The antibody Fv studied here covers a largely helical surface of its target, a HAD family hydrolase. Leucine, isoleucine, methionine and tryptophan side chains give this surface a hydrophobic stretch, while several glutamates, a histidine and lysine supply polar partners.

Target sequence: MAILISFDIDGTLEVGDPPGVLTLDMMRSAQDKGCWIGSCSDRTLSGQRDLWEHHDIRVDFVAAKPMLREIMSRFKADGYYHIGDREDLDKRYALDAGFEFLWPHEAILMPWFLSDDNPERP

Starting Fv: VH: QVQLVQSGAEVKKPGSSVKVSCKASGGSFSRSIFSWVRQAPGQGLEYLGEVVPLYDITNYNKKFKGRVTITADKSTSTAYMELSSLRSEDTAVYYCAREIVVGWNTLDHFPYWGQGTMVTVSS VL: DVVMTQSPLSLPVTLGQPASISCRSSQSLLSGNGNSDLNWFQQRPGQSPRRLIYKGSNRASGVPDRFSGSGSGTDFTLKISRVEAEDVGVYYCMQNFSKPPTFGQGTKLEIK

Structure prediction before any mutation:
Amino acid sequence: MAILISFDIDGTLEVGDPPGVLTLDMMRSAQDKGCWIGSCSDRTLSGQRDLWEHHDIRVDFVAAKPMLREIMSRFKADGYYHIGDREDLDKRYALDAGFEFLWPHEAILMPWFLSDDNPERP
Amino acid sequence: QVQLVQSGAEVKKPGSSVKVSCKASGGSFSRSIFSWVRQAPGQGLEYLGEVVPLYDITNYNKKFKGRVTITADKSTSTAYMELSSLRSEDTAVYYCAREIVVGWNTLDHFPYWGQGTMVTVSS
Amino acid sequence: DVVMTQSPLSLPVTLGQPASISCRSSQSLLSGNGNSDLNWFQQRPGQSPRRLIYKGSNRASGVPDRFSGSGSGTDFTLKISRVEAEDVGVYYCMQNFSKPPTFGQGTKLEIK
Repeated sequence: MAILISFDIDGTLEVGDPPGVLTLDMMRSAQDKGCWIGSCSDRTLSGQRDLWEHHDIRVDFVAAKPMLREIMSRFKADGYYHIGDREDLDKRYALDAGFEFLWPHEAILMPWFLSDDNPERP
Repeated sequence: QVQLVQSGAEVKKPGSSVKVSCKASGGSFSRSIFSWVRQAPGQGLEYLGEVVPLYDITNYNKKFKGRVTITADKSTSTAYMELSSLRSEDTAVYYCAREIVVGWNTLDHFPYWGQGTMVTVSS
Repeated sequence: DVVMTQSPLSLPVTLGQPASISCRSSQSLLSGNGNSDLNWFQQRPGQSPRRLIYKGSNRASGVPDRFSGSGSGTDFTLKISRVEAEDVGVYYCMQNFSKPPTFGQGTKLEIK
């Protein structure tokens, strides 16, 4: 089952400002399981690309929040999820685009992020 | 099978605190969300907050900000809710509820509830 | 906070007859994929709440098929096709679309 996962950065990922609860290893684990991964953030597109290059993560896309509908059209997936921490921004844009929305504390529980060698360890 | 067993009824004086426990069995305790909901006599249900034991992530209903503390003890598989500065309006049955991930992509909201704990606040 | 309004608040029903409970939210619960995060719970006398319906129309495991949910956006309905004696209790709708989750006032179903 191919799932597309869009991550906000600030308030969502450990590398954000403020930092969130989701780690870069969780992103890598999801990608290893065949998920499409990318960022969708208020940061500039070049800023998002620079961040991923710095941390050696090959994301499938970077986006601004209004671009989520376009992202959905570019990838064939069985589910489309946006993870973010702001109801009036992350949730609004995700739901308007037809994405499912998850708070970081909900998303962290998904099996997408589990490592094969220790499924109880995030 | 998932079970939630709560601590017994409590009678408290105004201004004091109460701490209710919720012992969980079945499934992964740490990879769950434990939520607390109360029900005043003859009234409906009211959400207080939640904890994700995995990283001690908490979220509170702002109505109770500063008075409610929700915690989890992974070593005993027990979630706790503490309500301070008790008032007579806090008289209620307090429920814990557990949310789990089902299958690959579903967060199952509030499928499991504890039996409830009656907290009576009177002088 | 999202306000959930149920009607009726009291529902006397003849055994074996249908029952219908209405729930309206103060804002839309509709996502772009067509789902609405509206849930229905049953609370039998002296018992904890039990989930019946999630995401508007999905029946929870172990819930009899005489229970059904419908509606979208702001207007939702719980239906019981044939009321049985064990259905006595209070029914709550709950939204988990916007934080904090909020519940309707409840509908007390009674056998007349």

Residues are numbered sequentially along each chain, and those of the binder are marked VH or VL. All structures and effects on binding described here are computed, and none is measured. Each mutant is compared with the template, the best design up to that point.

## Mutant 1: VH position 55

VH Tyr55, in CDR-H2, rests against target Met26 and Ile108. What follows from mutating tyrosine 55 to lysine?

Prediction: The mutation is advantageous, and this mutant becomes the template. Lysine keeps the contact with Ile108 but leaves Met26, and neighbouring VH Leu54 now reaches Ile108 too. A slender, flexible side chain may let the loop settle better than a ring does.

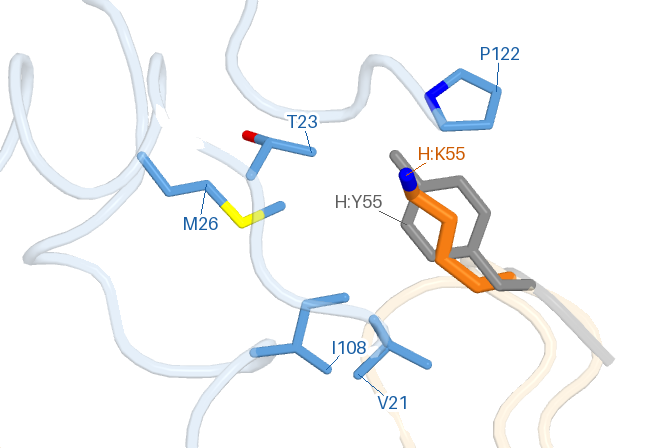
VH tyrosine 55 (gray) to lysine (orange), with target Val21, Thr23, Met26, Ile108 and Pro122 in blue. The close-ups each come from a single predicted structure, whose polar contacts are dashed; some don't hold up in repeat predictions, and the text doesn't count them.

## Mutant 2: VH position 30

In CDR-H1, VH Ser30 hydrogen-bonds to target Glu120. How does serine 30 to lysine fare?

Prediction: It is tolerated, with no real change, so the template stays. Lysine finds no lasting partner on the target, which suggests that the serine's hydrogen bond contributes little.

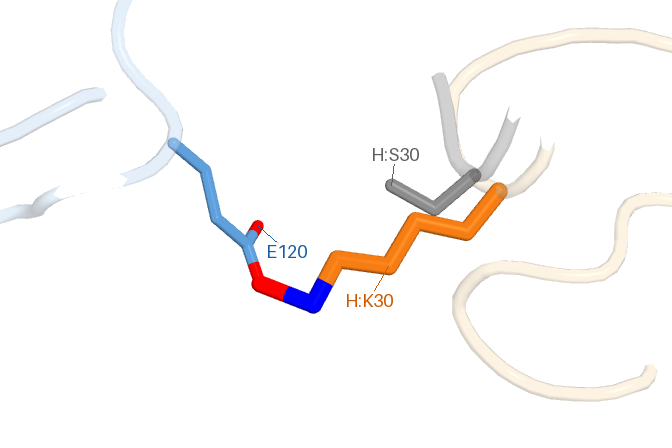
VH serine 30 to lysine, with target Glu120.

## Mutant 3: VH position 59

VH Asn59 of CDR-H2 forms a hydrogen bond with target His105. What does asparagine 59 to threonine do?

Prediction: The effect is neutral, and asparagine is kept. Threonine only grazes His105, so the bond appears dispensable, perhaps because VH Glu50 also bonds to that histidine.

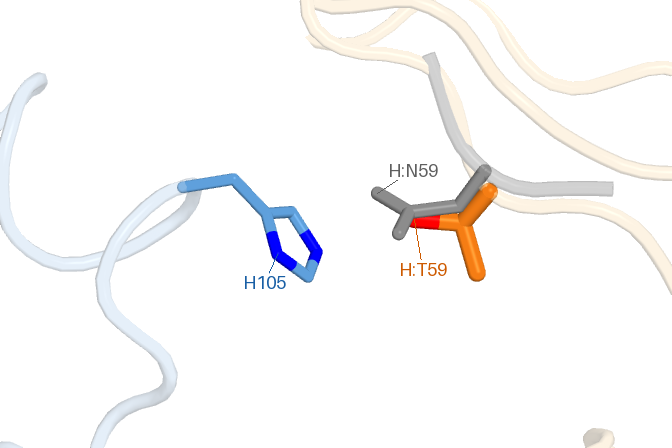
VH asparagine 59 to threonine, with target His105.

## Mutant 4: VH position 55

The template's VH Lys55 lies against target Ile108. What comes of lysine 55 to phenylalanine?

Prediction: This mutation is damaging, and lysine remains. Phenylalanine touches target Met26 and Ile108, as tyrosine does, while VH Leu54 loses Ile108. Both aromatic residues may gain their contact at the expense of their neighbour's fit.

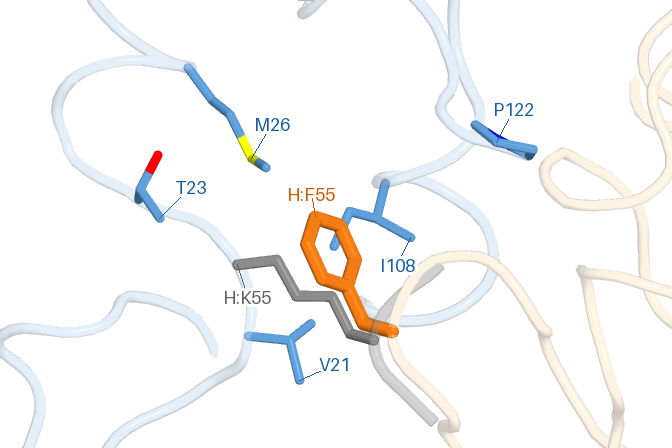
VH lysine 55 to phenylalanine, with target Val21, Thr23, Met26, Ile108 and Pro122.

## Mutant 5: VL position 31

VL Ser31, in CDR-L1, just brushes target Leu95. What is the effect of serine 31 to threonine?

Prediction: The mutation is tolerated without benefit and is not adopted. Threonine skims target Leu95 and Glu100, probably too lightly for its extra methyl group to matter. Elsewhere, VH Asn59 loses its bond to target His105.

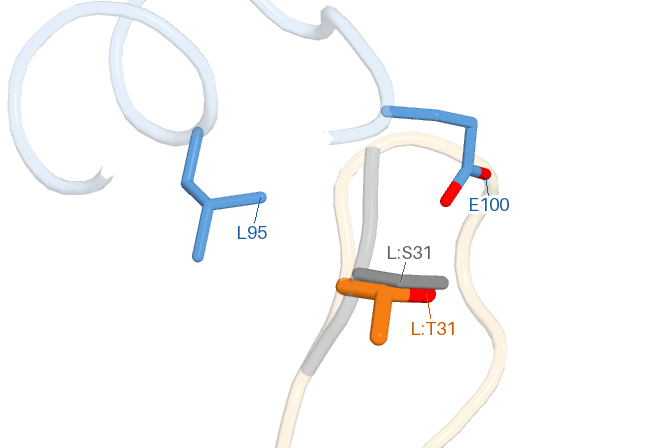
VL serine 31 to threonine, with target Leu95 and Glu100.

## Mutant 6: VH position 59

In the template, VH Asn59 still hydrogen-bonds to target His105. How does asparagine 59 to histidine compare?

Prediction: It comes out about level, leaving the template as it is. The new ring leans on His105, apparently an even trade for the hydrogen bond.

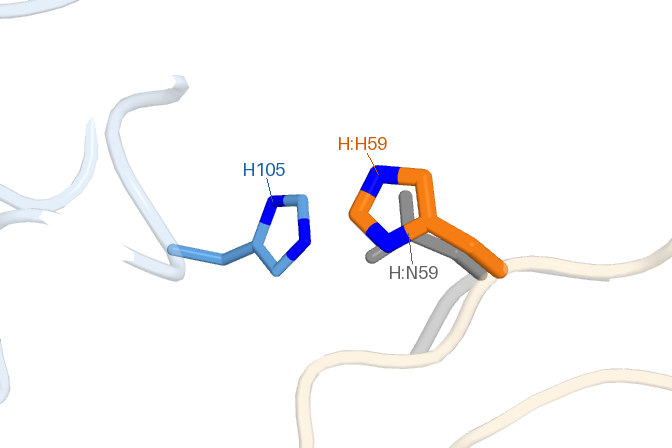
VH asparagine 59 to histidine, with target His105.

## Mutant 7: VL position 97

VL Phe97 of CDR-L3 lies across target Lys91 and Leu95, and its backbone hydrogen-bonds to Lys91. What happens on changing phenylalanine 97 to tryptophan?

Prediction: Tryptophan is advantageous and is carried forward. It preserves those interactions and also reaches target Glu87, so the gain probably comes from a larger ring covering more helical surface. Meanwhile, VH Leu54 picks up target Pro122, and VH Asn59 gives up its bond to target His105.

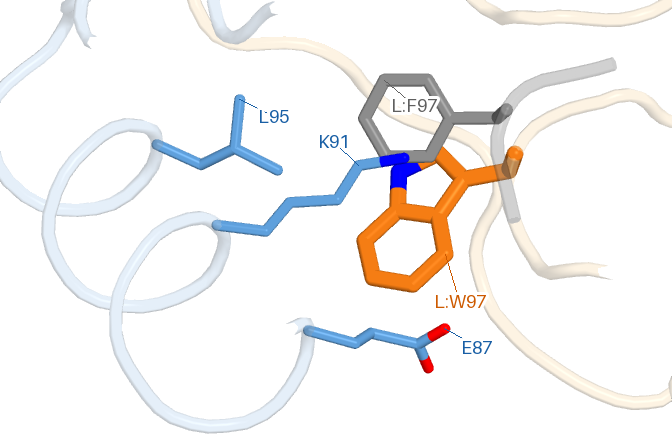
VL phenylalanine 97 to tryptophan, with target Glu87, Lys91 and Leu95.

## Mutant 8: VL position 98

Next along CDR-L3, VL Ser98 hydrogen-bonds to target Glu87. What does serine 98 to arginine bring?

Prediction: The mutation is damaging, so serine stays. Arginine lies against Glu87 and forms a salt bridge with it, the VL Lys99 backbone bonds to the same residue, and VL Ser31 and Gly32 engage target Leu95. However, VL Trp97 loses Glu87, and VL Asn33 loses its hydrogen bond to target Glu100. Accommodating the long side chain may cost more than the new contacts return.

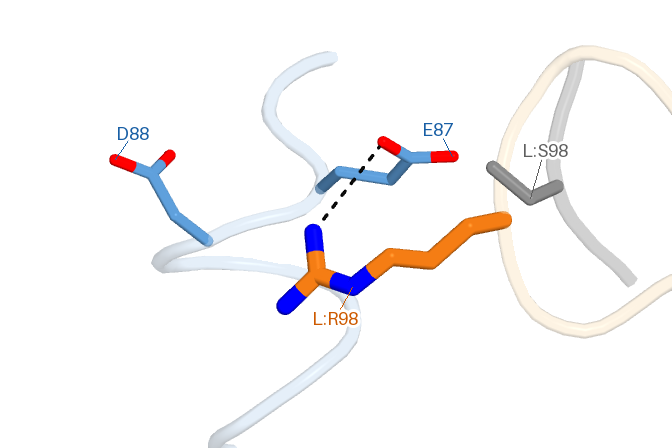
VL serine 98 to arginine, with target Glu87 and Asp88.

## Mutant 9: VH position 107

VH Leu107, in CDR-H3, sits against target Glu106. How does the design respond to leucine 107 to asparagine?

Prediction: The change is severely damaging and is discarded. The mutant cannot be placed reliably on the target, so its contacts are unknown. Leucine may supply hydrophobic packing that supports CDR-H3, a role that a polar amide would fill poorly.

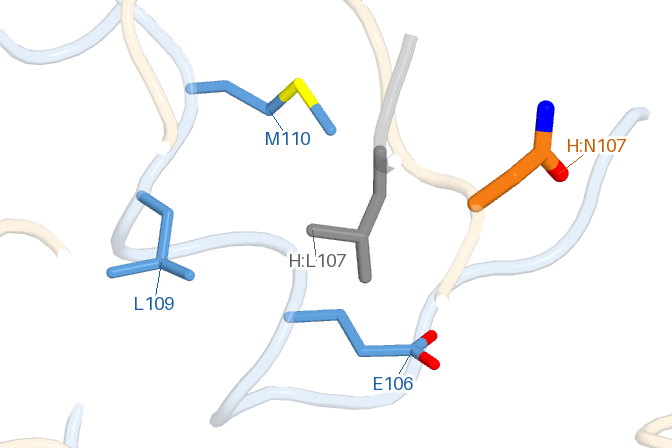
VH leucine 107 to asparagine, laid onto the template's pose, with target Glu106, Leu109 and Met110.

## Mutant 10: VH position 59

VH Asn59 now makes only glancing contact with target His105. What results from asparagine 59 to leucine?

Prediction: Leucine is tolerated, with no clear difference, and the template is unchanged. It nestles against His105. With threonine and histidine also neutral, this position seems to have little influence.

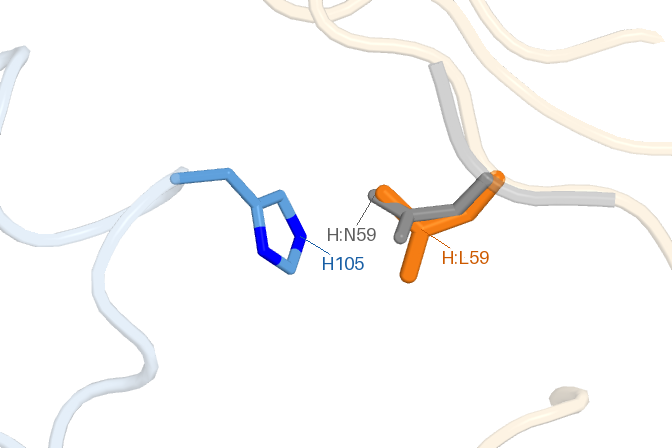
VH asparagine 59 to leucine, with target His105.

## Mutant 11: VH position 57

In CDR-H2, VH Ile57 touches target Val21 and His105. How does isoleucine 57 to glutamate turn out?

Prediction: Glutamate is damaging, and isoleucine is retained. The same target residues are touched, so the contacts alone do not explain the result. A likely cost is drawing a charged group out of water to sit beside nonpolar Val21.

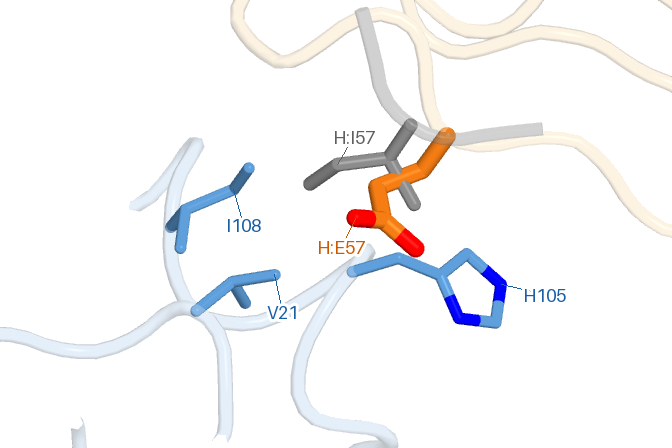
VH isoleucine 57 to glutamate, with target Val21, His105 and Ile108.

## Mutant 12: VH position 99

VH Glu99, at the start of CDR-H3, has no consistent contact with the target. What is expected of glutamate 99 to serine?

Prediction: The mutation is advantageous and joins the template. Serine has no lasting target partner either, and VH Leu54 loses target Pro122, so contacts do not account for the gain. Removing a charge from the loop's base might favor its bound shape or ease repulsion from the target's glutamates.

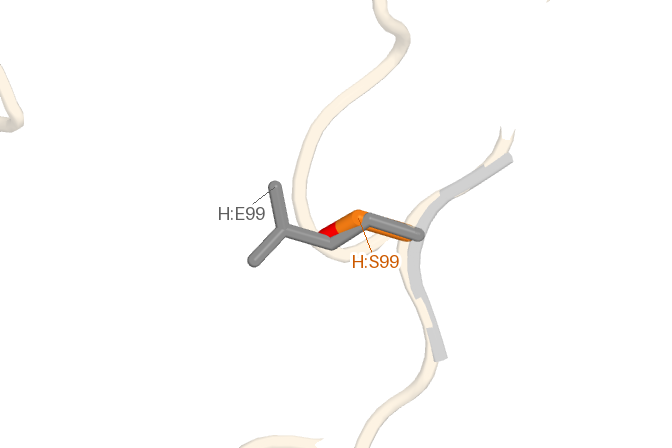
VH glutamate 99 to serine, with no target residue near enough to be drawn.

## Mutant 13: VH position 28

VH Ser28 of CDR-H1 lightly touches target Glu120. What follows from serine 28 to lysine?

Prediction: The outcome is neutral, and serine is kept. Lysine rests on target Pro122, while VH Lys55 gains a hydrogen bond to the backbone of target Val21. Contact with the very end of the target chain, which may be mobile, is probably worth little.

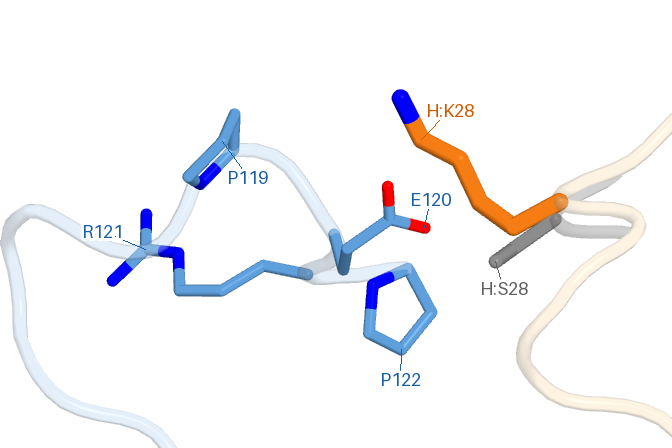
VH serine 28 to lysine, with target Pro119, Glu120, Arg121 and Pro122.

## Mutant 14: VL position 99

VL Lys99, in CDR-L3, lies along target Trp103. What does lysine 99 to arginine do?

Prediction: Arginine is tolerated but offers no gain, so the template stands. It too lies on Trp103, suggesting that either long, positive side chain suits this aromatic partner.

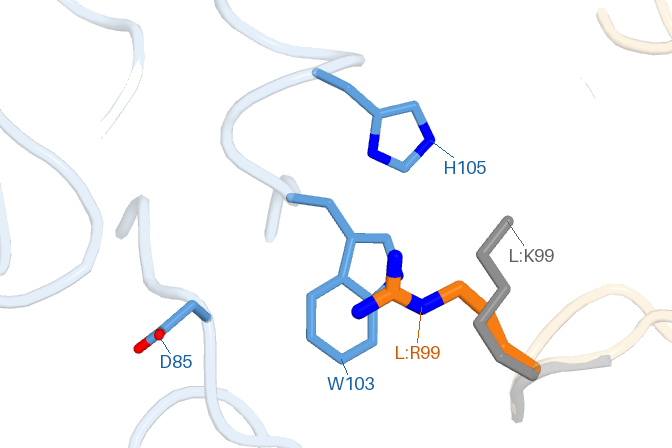
VL lysine 99 to arginine, with target Asp85, Trp103 and His105.

## What the predictions favor

The best design is mutant 12, which combines VH tyrosine 55 to lysine, VL phenylalanine 97 to tryptophan and VH glutamate 99 to serine. Together these are predicted to be highly advantageous over the starting Fv.

Final Fv: VH: QVQLVQSGAEVKKPGSSVKVSCKASGGSFSRSIFSWVRQAPGQGLEYLGEVVPLKDITNYNKKFKGRVTITADKSTSTAYMELSSLRSEDTAVYYCARSIVVGWNTLDHFPYWGQGTMVTVSS VL: DVVMTQSPLSLPVTLGQPASISCRSSQSLLSGNGNSDLNWFQQRPGQSPRRLIYKGSNRASGVPDRFSGSGSGTDFTLKISRVEAEDVGVYYCMQNWSKPPTFGQGTKLEIK

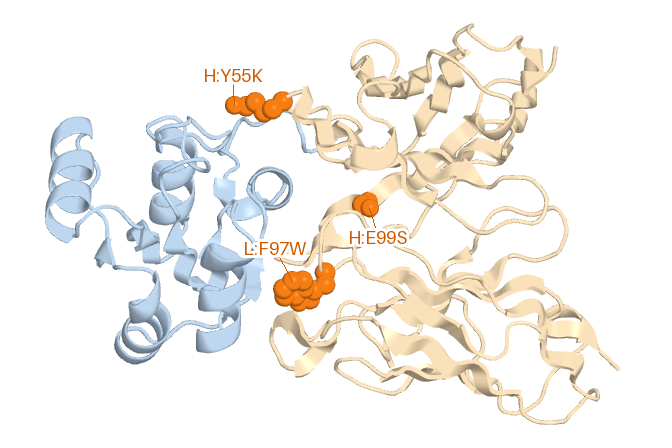
The whole final complex, with the target pale blue, the binder pale orange and the side chains that differ from the start as orange spheres.

In the modelled complex, VH Arg31, Ile33, Val101, Trp104 and Asn105 cover the target's hydrophobic stretch from Ile108 to Trp112, while VH Glu50 and VL Asn33 bond to target His105 and Glu100, respectively. These binder positions are not varied, so their importance is inferred from contacts alone.

Among the positions tested, the predictions favor hydrophobic side chains at VH 57 and especially VH 107, and a broad tryptophan ring at VL 97 beside a small serine at VL 98. They also prefer flexible lysine at VH 55 and uncharged serine at VH 99. VH 28, 30 and 59 and VL 31 and 99 are indifferent to the replacements tried. The choices to avoid are an aromatic ring at VH 55, glutamate at VH 57 or 99, asparagine at VH 107, and arginine at VL 98 despite its salt bridge.